The target is the addiction module toxin RelE from Bacteroidota.

Target sequence: MESFTLKQIDEIEGKQKIYKLEIDDKCLFDDFEDEIEKRGQYSDELATIYAHIEDFANNKTLPQTKFRILNKGVKNDKIKEYEFKSKHLRIYGIKAPSGQIIIMGGYKKTQKKDINRLKNIKAIYIKTL

Starting binder: GLLEELTRELRRTFARRMKRVGFEGRVDANEPLFLELVAEEIVRQEAEARARGEDPARLPVRREAVRAAALVAFRRVVMEERRRQKREERRQ

Backbone model:
């Protein structure tokens, strides 16, 4: 059985707290962030997404070019799935009863695979609530 | 002026964020680096826009860029302070 822990993302200031998900002491979002920092490519895009997450945490409306609900119009799914977007990066999260949770990051080119992964993690995590 | 007001806002925001993560006593030591990193990131973003043939003169875009640069700078400062803290712990 997987162990899930929510850790607050301290860098984000807002009216809502934004968490990141740890699974068995590993955080997919941290791993992605470390990869971007090591490569030195797209760090500006990640920083811009951080600013958008902060706007989101302050209940500001984001344009569709920066933010998308992934399960819009899906009946009987109360757990919203969303993505923050830049030219090359995608950051994925969910709105759960436990809070606003960033699950993982990835590249635009692997978006289909990453969304499937997001949905699998969501399904397992929600069962533990 | 406007430049002085922007710099004052950046300093205040940096101090607040450093306090929140437990580094209030390290603000003065890191403020020059923080401001330098903000400036470098803004210059880099402007160079990229120019290479794309863009001239984003709209105020909301510039404010977003400054905020993004400040977040990048803050994250880098915090990472360095955490590395410094670990070095101090190993020296005991």
């Amino acid at each position: 059985m997987e162990s899930f822990t929510l850790k607050q993302i301290d860098e984000i200031e807002g009216k809502q707290k934004i968490y990141k998900l740890e699974i068995d002491d590993k955080c997919l979002f941290d791993d992605f962030e470390d990869e971007i920092e090591k490569r030195g490519q797209y760090s500006d895009e990640l920083a811009t997404i951080y600013a958008h997450i902060e706007d989101f945490a302050n209940n500001k409306t984001l344009p569709q070019t920066k933010f998308r609900i992934l399960n819009k119009g899906v009946k009987n799914d109360k757990i919203k799935e969303y993505e923050f977007k830049s030219k090359h990066l995608r950051i994925y999260g969910i709105k759960a009863p436990s809070g606003q949770i960033i699950i993982m990051g990835g590249y635009k080119k692997t978006q289909k695979k990453d969304i499937n992964r997001l949905k699998n993690i969501k399904a397992i995590y929600i069962k533990t609530l | 002026g406007l430049l002085e007001e922007l710099t004052r806002e950046l300093r205040r925001t940096f101090a607040r964020r450093m306090k929140r993560v437990g580094f209030e006593g390290r603000v003065d030591a890191n403020e020059p680096l923080f401001l330098e990193l903000v400036a470098e990131e803004i210059v880099r973003q402007e160079a990229e826009a120019r290479a794309r043939g863009e001239d984003p003169a709209r105020l909301p875009v510039r404010r977003e860029a400054v905020r993004a640069a400040a977040l990048v700078a803050f994250r880098r400062v915090v990472m360095e302070e955490r590395r410094r803290q670990k070095r101090e712990e190993r020296r005991q």

All structures and binding outcomes here are computed rather than measured, and they may be mistaken.

## Variant 1

With the starting binder as parent, what does R17->N/E64->R/A68->V do?

Result: Predicted affinity decreases. In the parent, R17 on helix 1 forms salt bridges with target E13 and E54. On helix 3, binder E64 hydrogen-bonds to target H52, and binder A68 rests against target A47. The variant cannot be placed reliably on the target, so any of the substitutions could be responsible. None is kept.

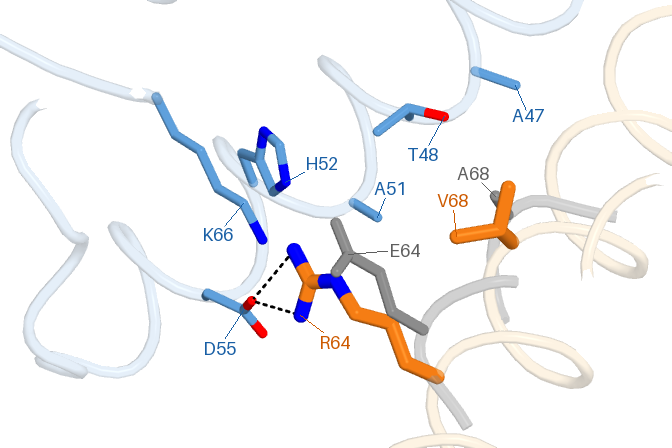
E64->R/A68->V near target A47, A51, H52 and D55, with old side chains gray, new ones orange and target residues blue. These views use one predicted model apiece and draw its polar contacts as dashes; the text counts only contacts that most of the models share.

## Variant 2

How does the binder fare with R17->Q/E64->S?

Result: It is less likely to bind, by the model, and the parent stays. Neutral glutamine cannot reproduce arginine's salt bridges to target E13 and E54, and serine may be too short to reach target H52. Both explanations are inferences, since no dependable bound structure emerges.

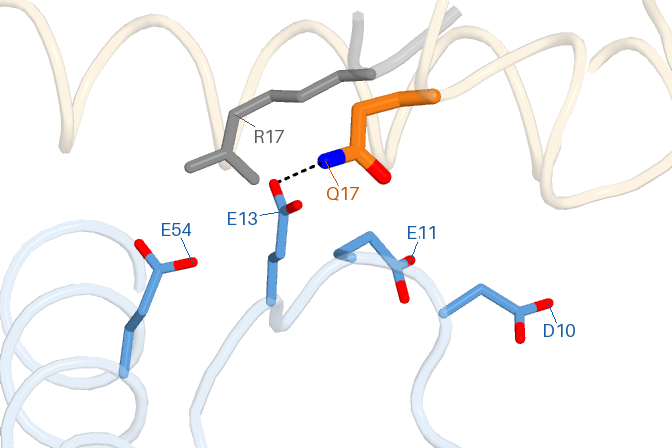
R17->Q beside target D10, E11, E13 and E54.

## Variant 3

What follows from E41->V/M79->R, on binder helices 2 and 3?

Result: Predicted affinity increases. Binder M79 has no stable partner, whereas R79 forms salt bridges with target E33 and D34. Binder E41 grazes target D44, and valine removes that negative charge without making a lasting contact. Both substitutions plausibly suit an acidic surface, though their shares cannot be separated. This variant becomes the parent.

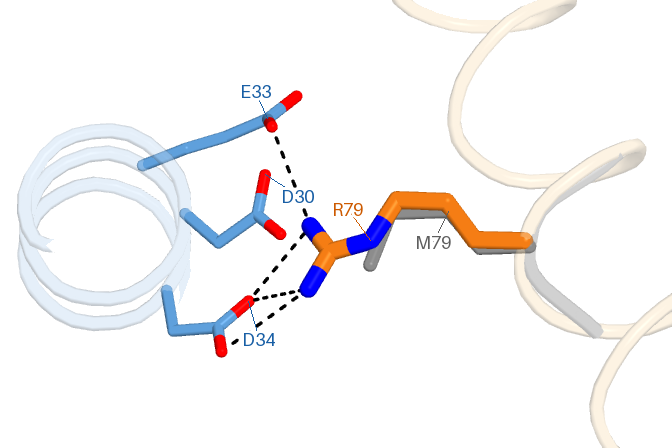
M79->R near target D30, E33 and D34, with the old binder overlaid on the new pose.

## Variant 4

Does R67->E/R76->Y, on binder helix 3, help or hurt?

Result: By the model, binding is less likely. The parent's R67 lies against target A51 and pairs with target E54 and D55, while its R76 touches target E37. Glutamate at binder position 67 would probably be repelled, and tyrosine removes another positive charge near an acid. The variant's placement is too uncertain to confirm this, and it is dropped.

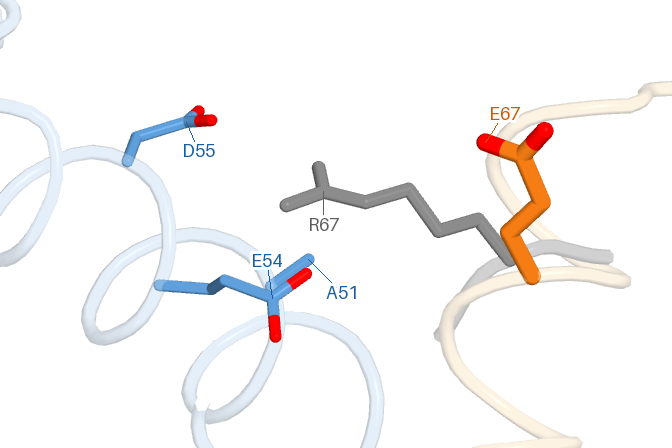
R67->E beside target A51, E54 and D55.

## Variant 5

What is the effect of L37->K/A68->G on the binder?

Result: The variant is more likely to bind, by the model, and becomes the parent. On helix 2, binder K37 makes a salt bridge to target E37, where leucine had no regular contact. On helix 3, glycine only skims target A47 and A51. The new charge pair may outweigh lost packing, including that of binder R17 on target E13 and binder L71 on target A51, but neither substitution is tested alone.

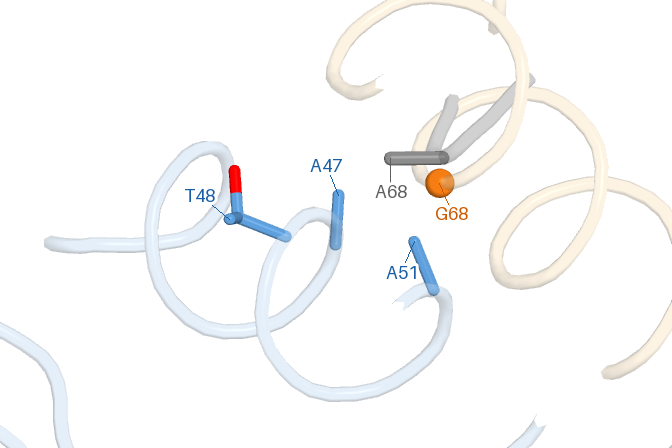
A68->G opposite target A47, T48 and A51.

## Variant 6

What happens when binder helix 3 carries F74->L/R75->H?

Result: Predicted affinity increases. Leucine keeps phenylalanine's contact with target E11. Binder R75 forms salt bridges with target E11, D30 and E33, but also sits near the positive target K20. Histidine instead hydrogen-bonds to target K20, D30, E33 and Y50 and nestles against target E11, F29 and Y50. A compact, largely neutral ring may suit this mix of charges and aromatics, although leucine could also contribute. Both carry forward.

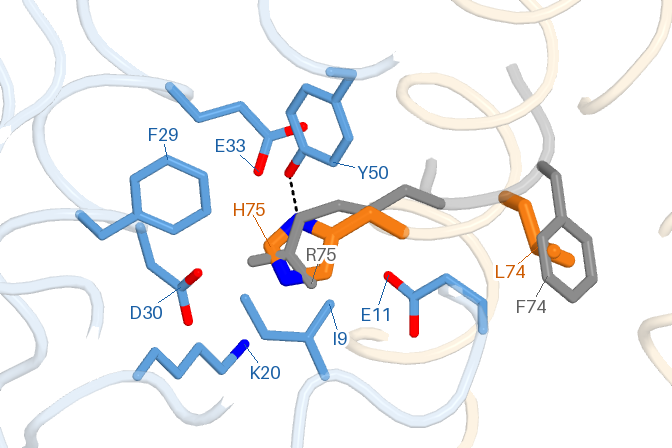
F74->L/R75->H among target E11, K20, F29, D30, E33 and Y50.

## Variant 7

How does G1->S/F23->L/E36->R, in the binder's loops and helix 2, compare with the parent?

Result: Binding is more likely, by the model, making this the new parent. None of these positions holds a target contact before or after, though binder Q45 now meets target D44. The contacts do not clearly explain the gain. A more positive overall charge could help against the acidic site.

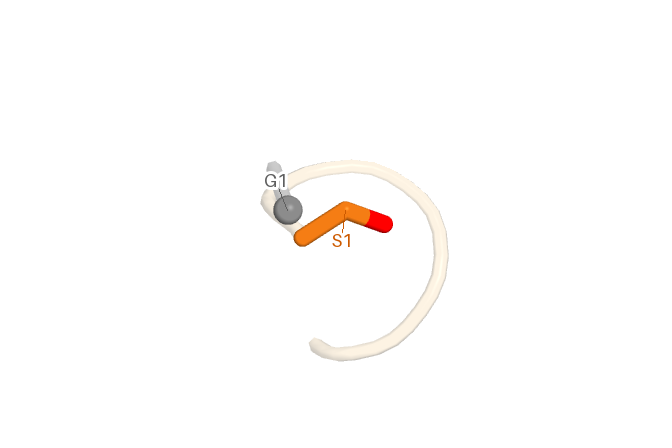
G1->S, with no target residue near enough to draw.

## Variant 8

What does A15->L/V78->T do, on binder helices 1 and 3?

Result: Predicted affinity decreases, so the parent stays. Binder position 15 has no consistent partner with either side chain, and position 78 still only brushes target E11. Elsewhere, binder V41, Q45 and R82 lose their respective contacts with target S43, D44 and D10. The cost therefore appears indirect.

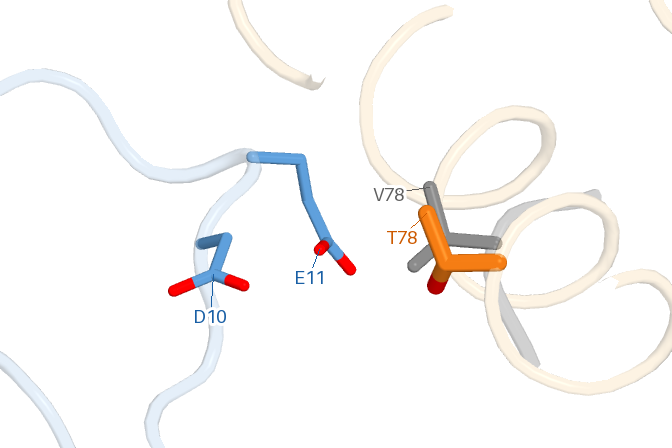
V78->T near target D10 and E11.

## Variant 9

How does the binder respond to V21->F/L59->T?

Result: It is less likely to bind, by the model, and is set aside. On helix 1, phenylalanine touches target D10 and E11 just as valine does. Binder position 59, on helix 3, has no settled contact in either design. Binder L71 even gains contact with target E11, so the contacts leave the decline unexplained.

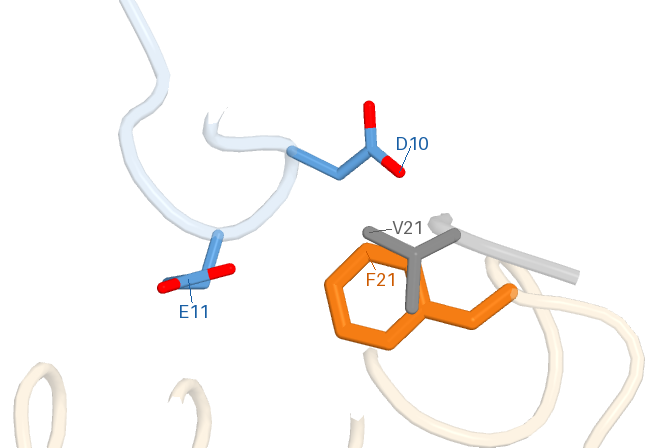
V21->F beside target D10 and E11.

## Variant 10

What comes of the binder substitutions R17->E/H75->S?

Result: Predicted affinity is about unchanged, and the parent is retained. Glutamate gives up arginine's salt bridges and puts a like charge near target E13. Serine loses histidine's contacts with target K20, F29 and D30 but hydrogen-bonds to target E11, E33 and Y50. Binder R20 picks up a hydrogen bond to the backbone of target E11, a role R17 had, which may cushion the losses.

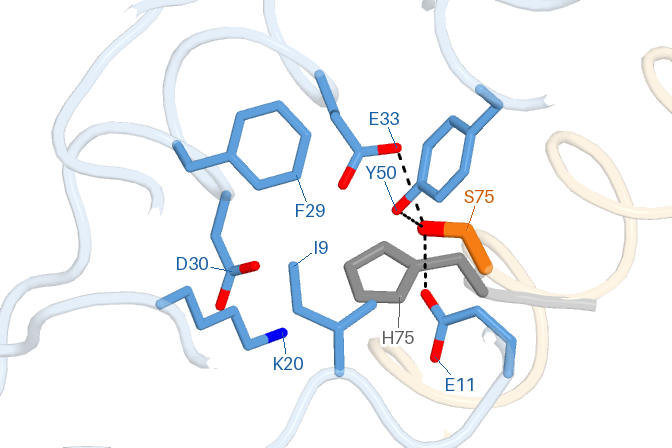
H75->S among target E11, K20, F29, D30, E33 and Y50.

## Variant 11

What does E64->V/R76->P do on binder helix 3?

Result: Predicted affinity decreases sharply, and both substitutions are discarded. Valine cannot make glutamate's hydrogen bond to target H52, nor can proline replace arginine's salt bridges to target D34 and E37. Proline also lacks a backbone amide hydrogen and may distort the helix, though there is no trustworthy complex to inspect.

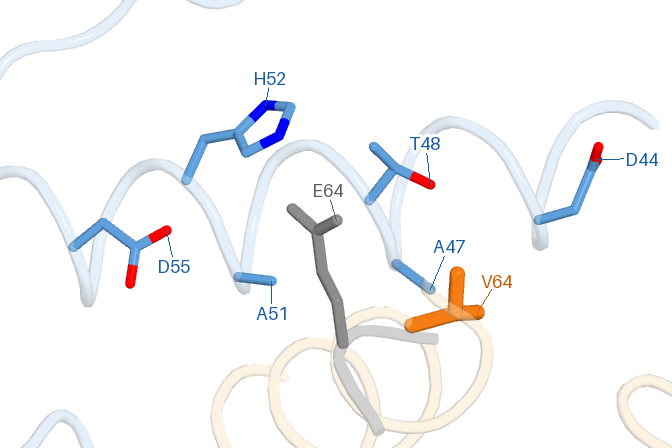
E64->V near target A51, H52 and D55, with the variant overlaid on the parent's pose.

## Variant 12

How does V72->D/H75->L, on the same helix, fare?

Result: By the model, it is far less likely to bind. Binder V72 sits against target L46, A47 and Y50, and aspartate retains only the A47 contact. Leucine still touches target E11 and Y50 but loses histidine's hydrogen bonds. A charge on a nonpolar patch and a nonpolar group among polar partners could both be costly. The parent stands.

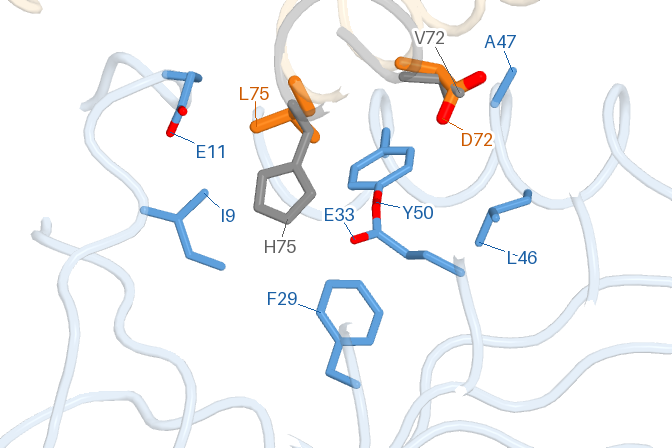
V72->D/H75->L near target E11, F29, L46, A47 and Y50.

## Variant 13

What changes with V78->N/R79->E, farther along binder helix 3?

Result: Predicted affinity decreases, and neither is kept. Asparagine makes only glancing contact with target D10 and E11. Glutamate gains a salt bridge to target K20, but forfeits arginine's bridges to target D30, E33 and D34 and lies close to the negative D30. The acidic cluster seems to matter more here than the lone lysine.

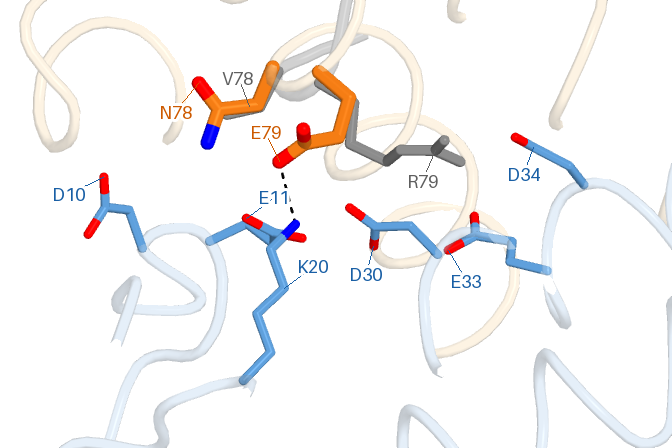
V78->N/R79->E near target E11, K20, D30, E33 and D34.

## Variant 14

What is the outcome of R17->K/V41->R/R82->Q, spread across the binder's helices?

Result: The variant is less likely to bind, by the model. Binder R41 gains a salt bridge to target D44. However, binder K17 holds none of arginine's contacts despite sharing its charge, and Q82 loses the bridge to target D10. Binder R16, R20 and V21 also lose contacts with the target's D10 to E13 loop. These losses may outweigh the new bridge, and the parent remains.

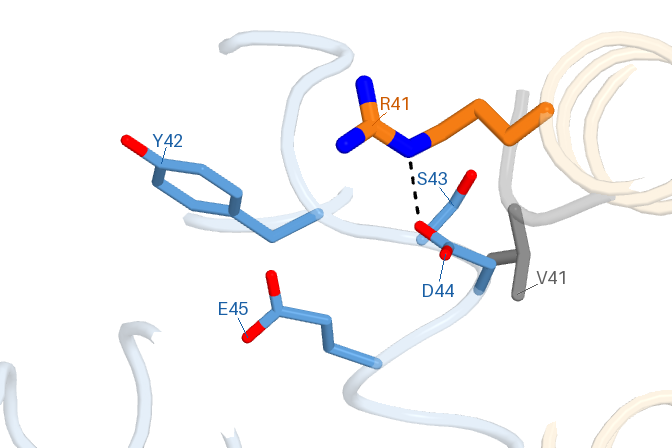
V41->R near target S43, D44 and E45, with the old binder overlaid on the new pose.

## Variant 15

What do two binder tyrosines, R17->Y/V72->Y, do?

Result: Binding is about as likely as before, by the model, so the parent stays. Binder Y72 keeps valine's contacts, extends to target E33 and S43, and hydrogen-bonds to target E37. Binder Y17 loses the salt bridges and scarcely reaches target E11. A gain at one position may offset a loss at the other.

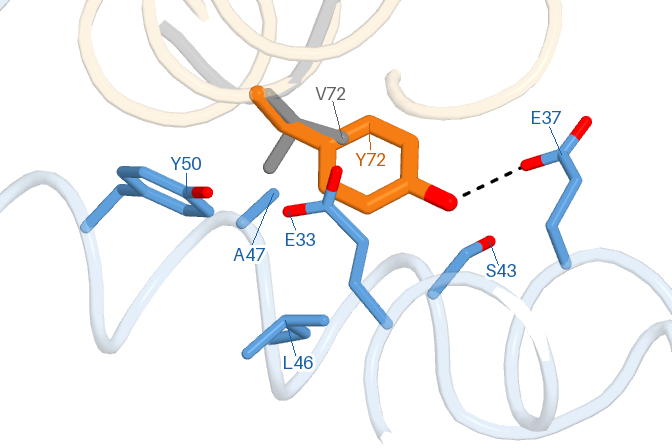
V72->Y among target E33, E37, S43, L46, A47 and Y50.

## Variant 16

How does R76->H/R79->L affect the binder?

Result: There is a large decrease in predicted affinity. Between them, the parent's arginines link helix 3 to target D30, E33, D34 and E37. Histidine only grazes target E33, and leucine merely rests on target D30. A new bridge from binder R83 to target D34 apparently cannot replace the lost charge pairs. The variant is dropped.

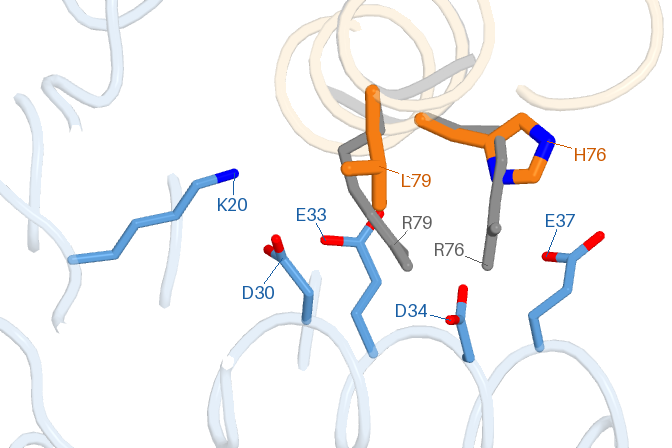
R76->H/R79->L facing target D30, E33, D34 and E37.

## Variant 17

What follows from Q45->S/R67->F, on binder helices 2 and 3?

Result: Predicted affinity decreases, leaving the parent in place. Serine preserves the contact with target D44. Phenylalanine leans on target E54, but lacks arginine's salt bridges to target E54 and D55 and its hydrogen bond to the backbone of target A51. As in variant 4, this suggests a preference for positive charge at binder position 67.

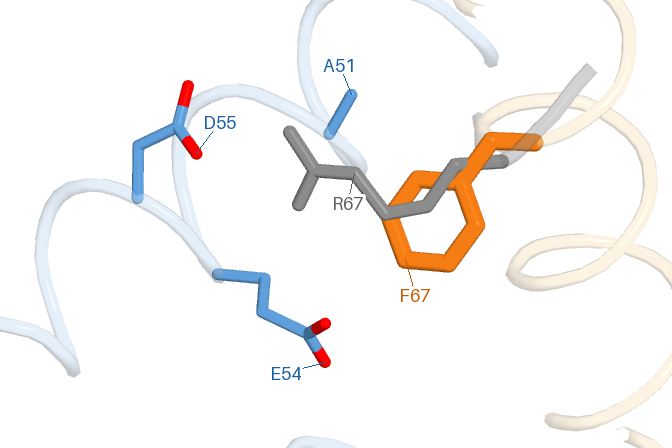
R67->F beside target A51, E54 and D55.

## Variant 18

How does a binder with K37->R/V78->A compare?

Result: It is less likely to bind, by the model, and is not kept. Arginine maintains the salt bridge to target E37, and alanine, like valine, hardly meets target E11. Binder V41 loses contact with target S43, but the contacts offer little explanation beyond that.

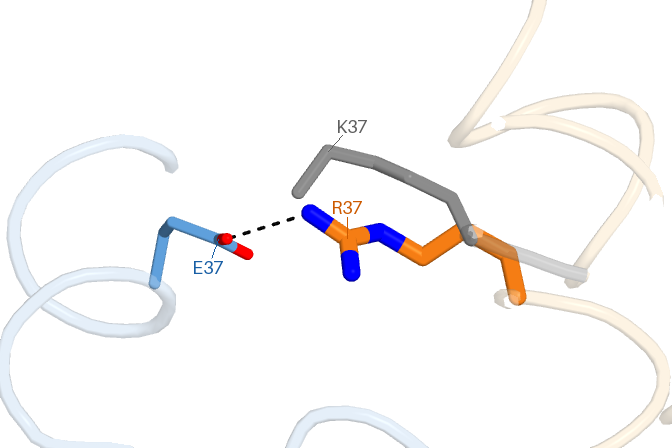
Binder K37->R beside target E37.

## Variant 19

What happens with V21->N/L74->Y, on binder helices 1 and 3?

Result: Predicted affinity decreases greatly, and the parent is kept. Tyrosine still touches target E11, but asparagine loses valine's hold on target D10 and E11. The binder shifts, its R16 losing a salt bridge to target E13 and its R17 a hydrogen bond to the backbone of target E11. Either polarity at position 21 or bulk at position 74 might unseat helix 1.

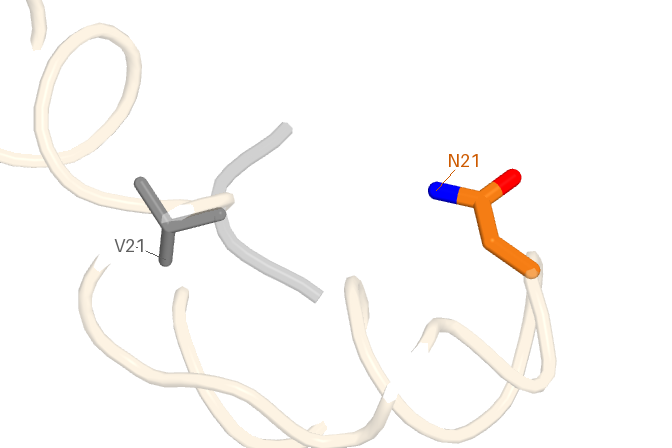
V21->N, with the old binder overlaid on the new pose and no target residue near enough to draw.

## The final design

Variant 7 is the best overall, and is far more likely to bind than the starting binder, by the model. It carries G1->S/F23->L/E36->R/L37->K/E41->V/A68->G/F74->L/R75->H/M79->R.

Final binder: SLLEELTRELRRTFARRMKRVGLEGRVDANEPLFLRKVAEVIVRQEAEARARGEDPARLPVRREAVRGAALVALHRVVREERRRQKREERRQ

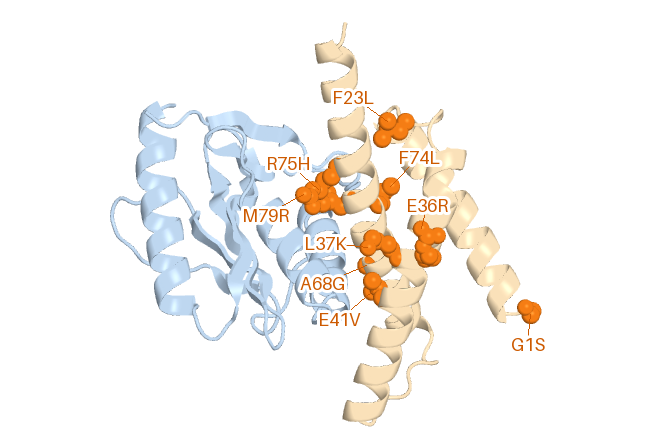
The final complex, with the target pale blue, the binder pale orange and side chains that differ from the start as orange spheres.

## What the target wants

Because substitutions come in groups, preferences at single positions are inferences. The predictions favor a positively charged helix 3, with binder R67 facing target E54 and D55, and binder R76 and R79 facing the acids from target D30 to E37. On helix 2, binder K37 adds a bridge to target E37.

Between the arginines, the predictions favor uncharged packing. Binder L71 meets target Y50, and valine, or possibly tyrosine, at position 72 covers target L46, A47 and Y50. Binder position 75 suits a compact hydrogen-bonding residue such as histidine, with serine apparently tolerated.

At the target's D10 to E13 loop, the favored design has modest nonpolar side chains at binder positions 21 and 74, supported by R16, R17, R20 and R82, although R17 is replaceable in some combinations. The predictions disfavor variants with acids at binder positions 67, 72 or 79, proline at 76, leucine at 75, or the loss of both R76 and R79.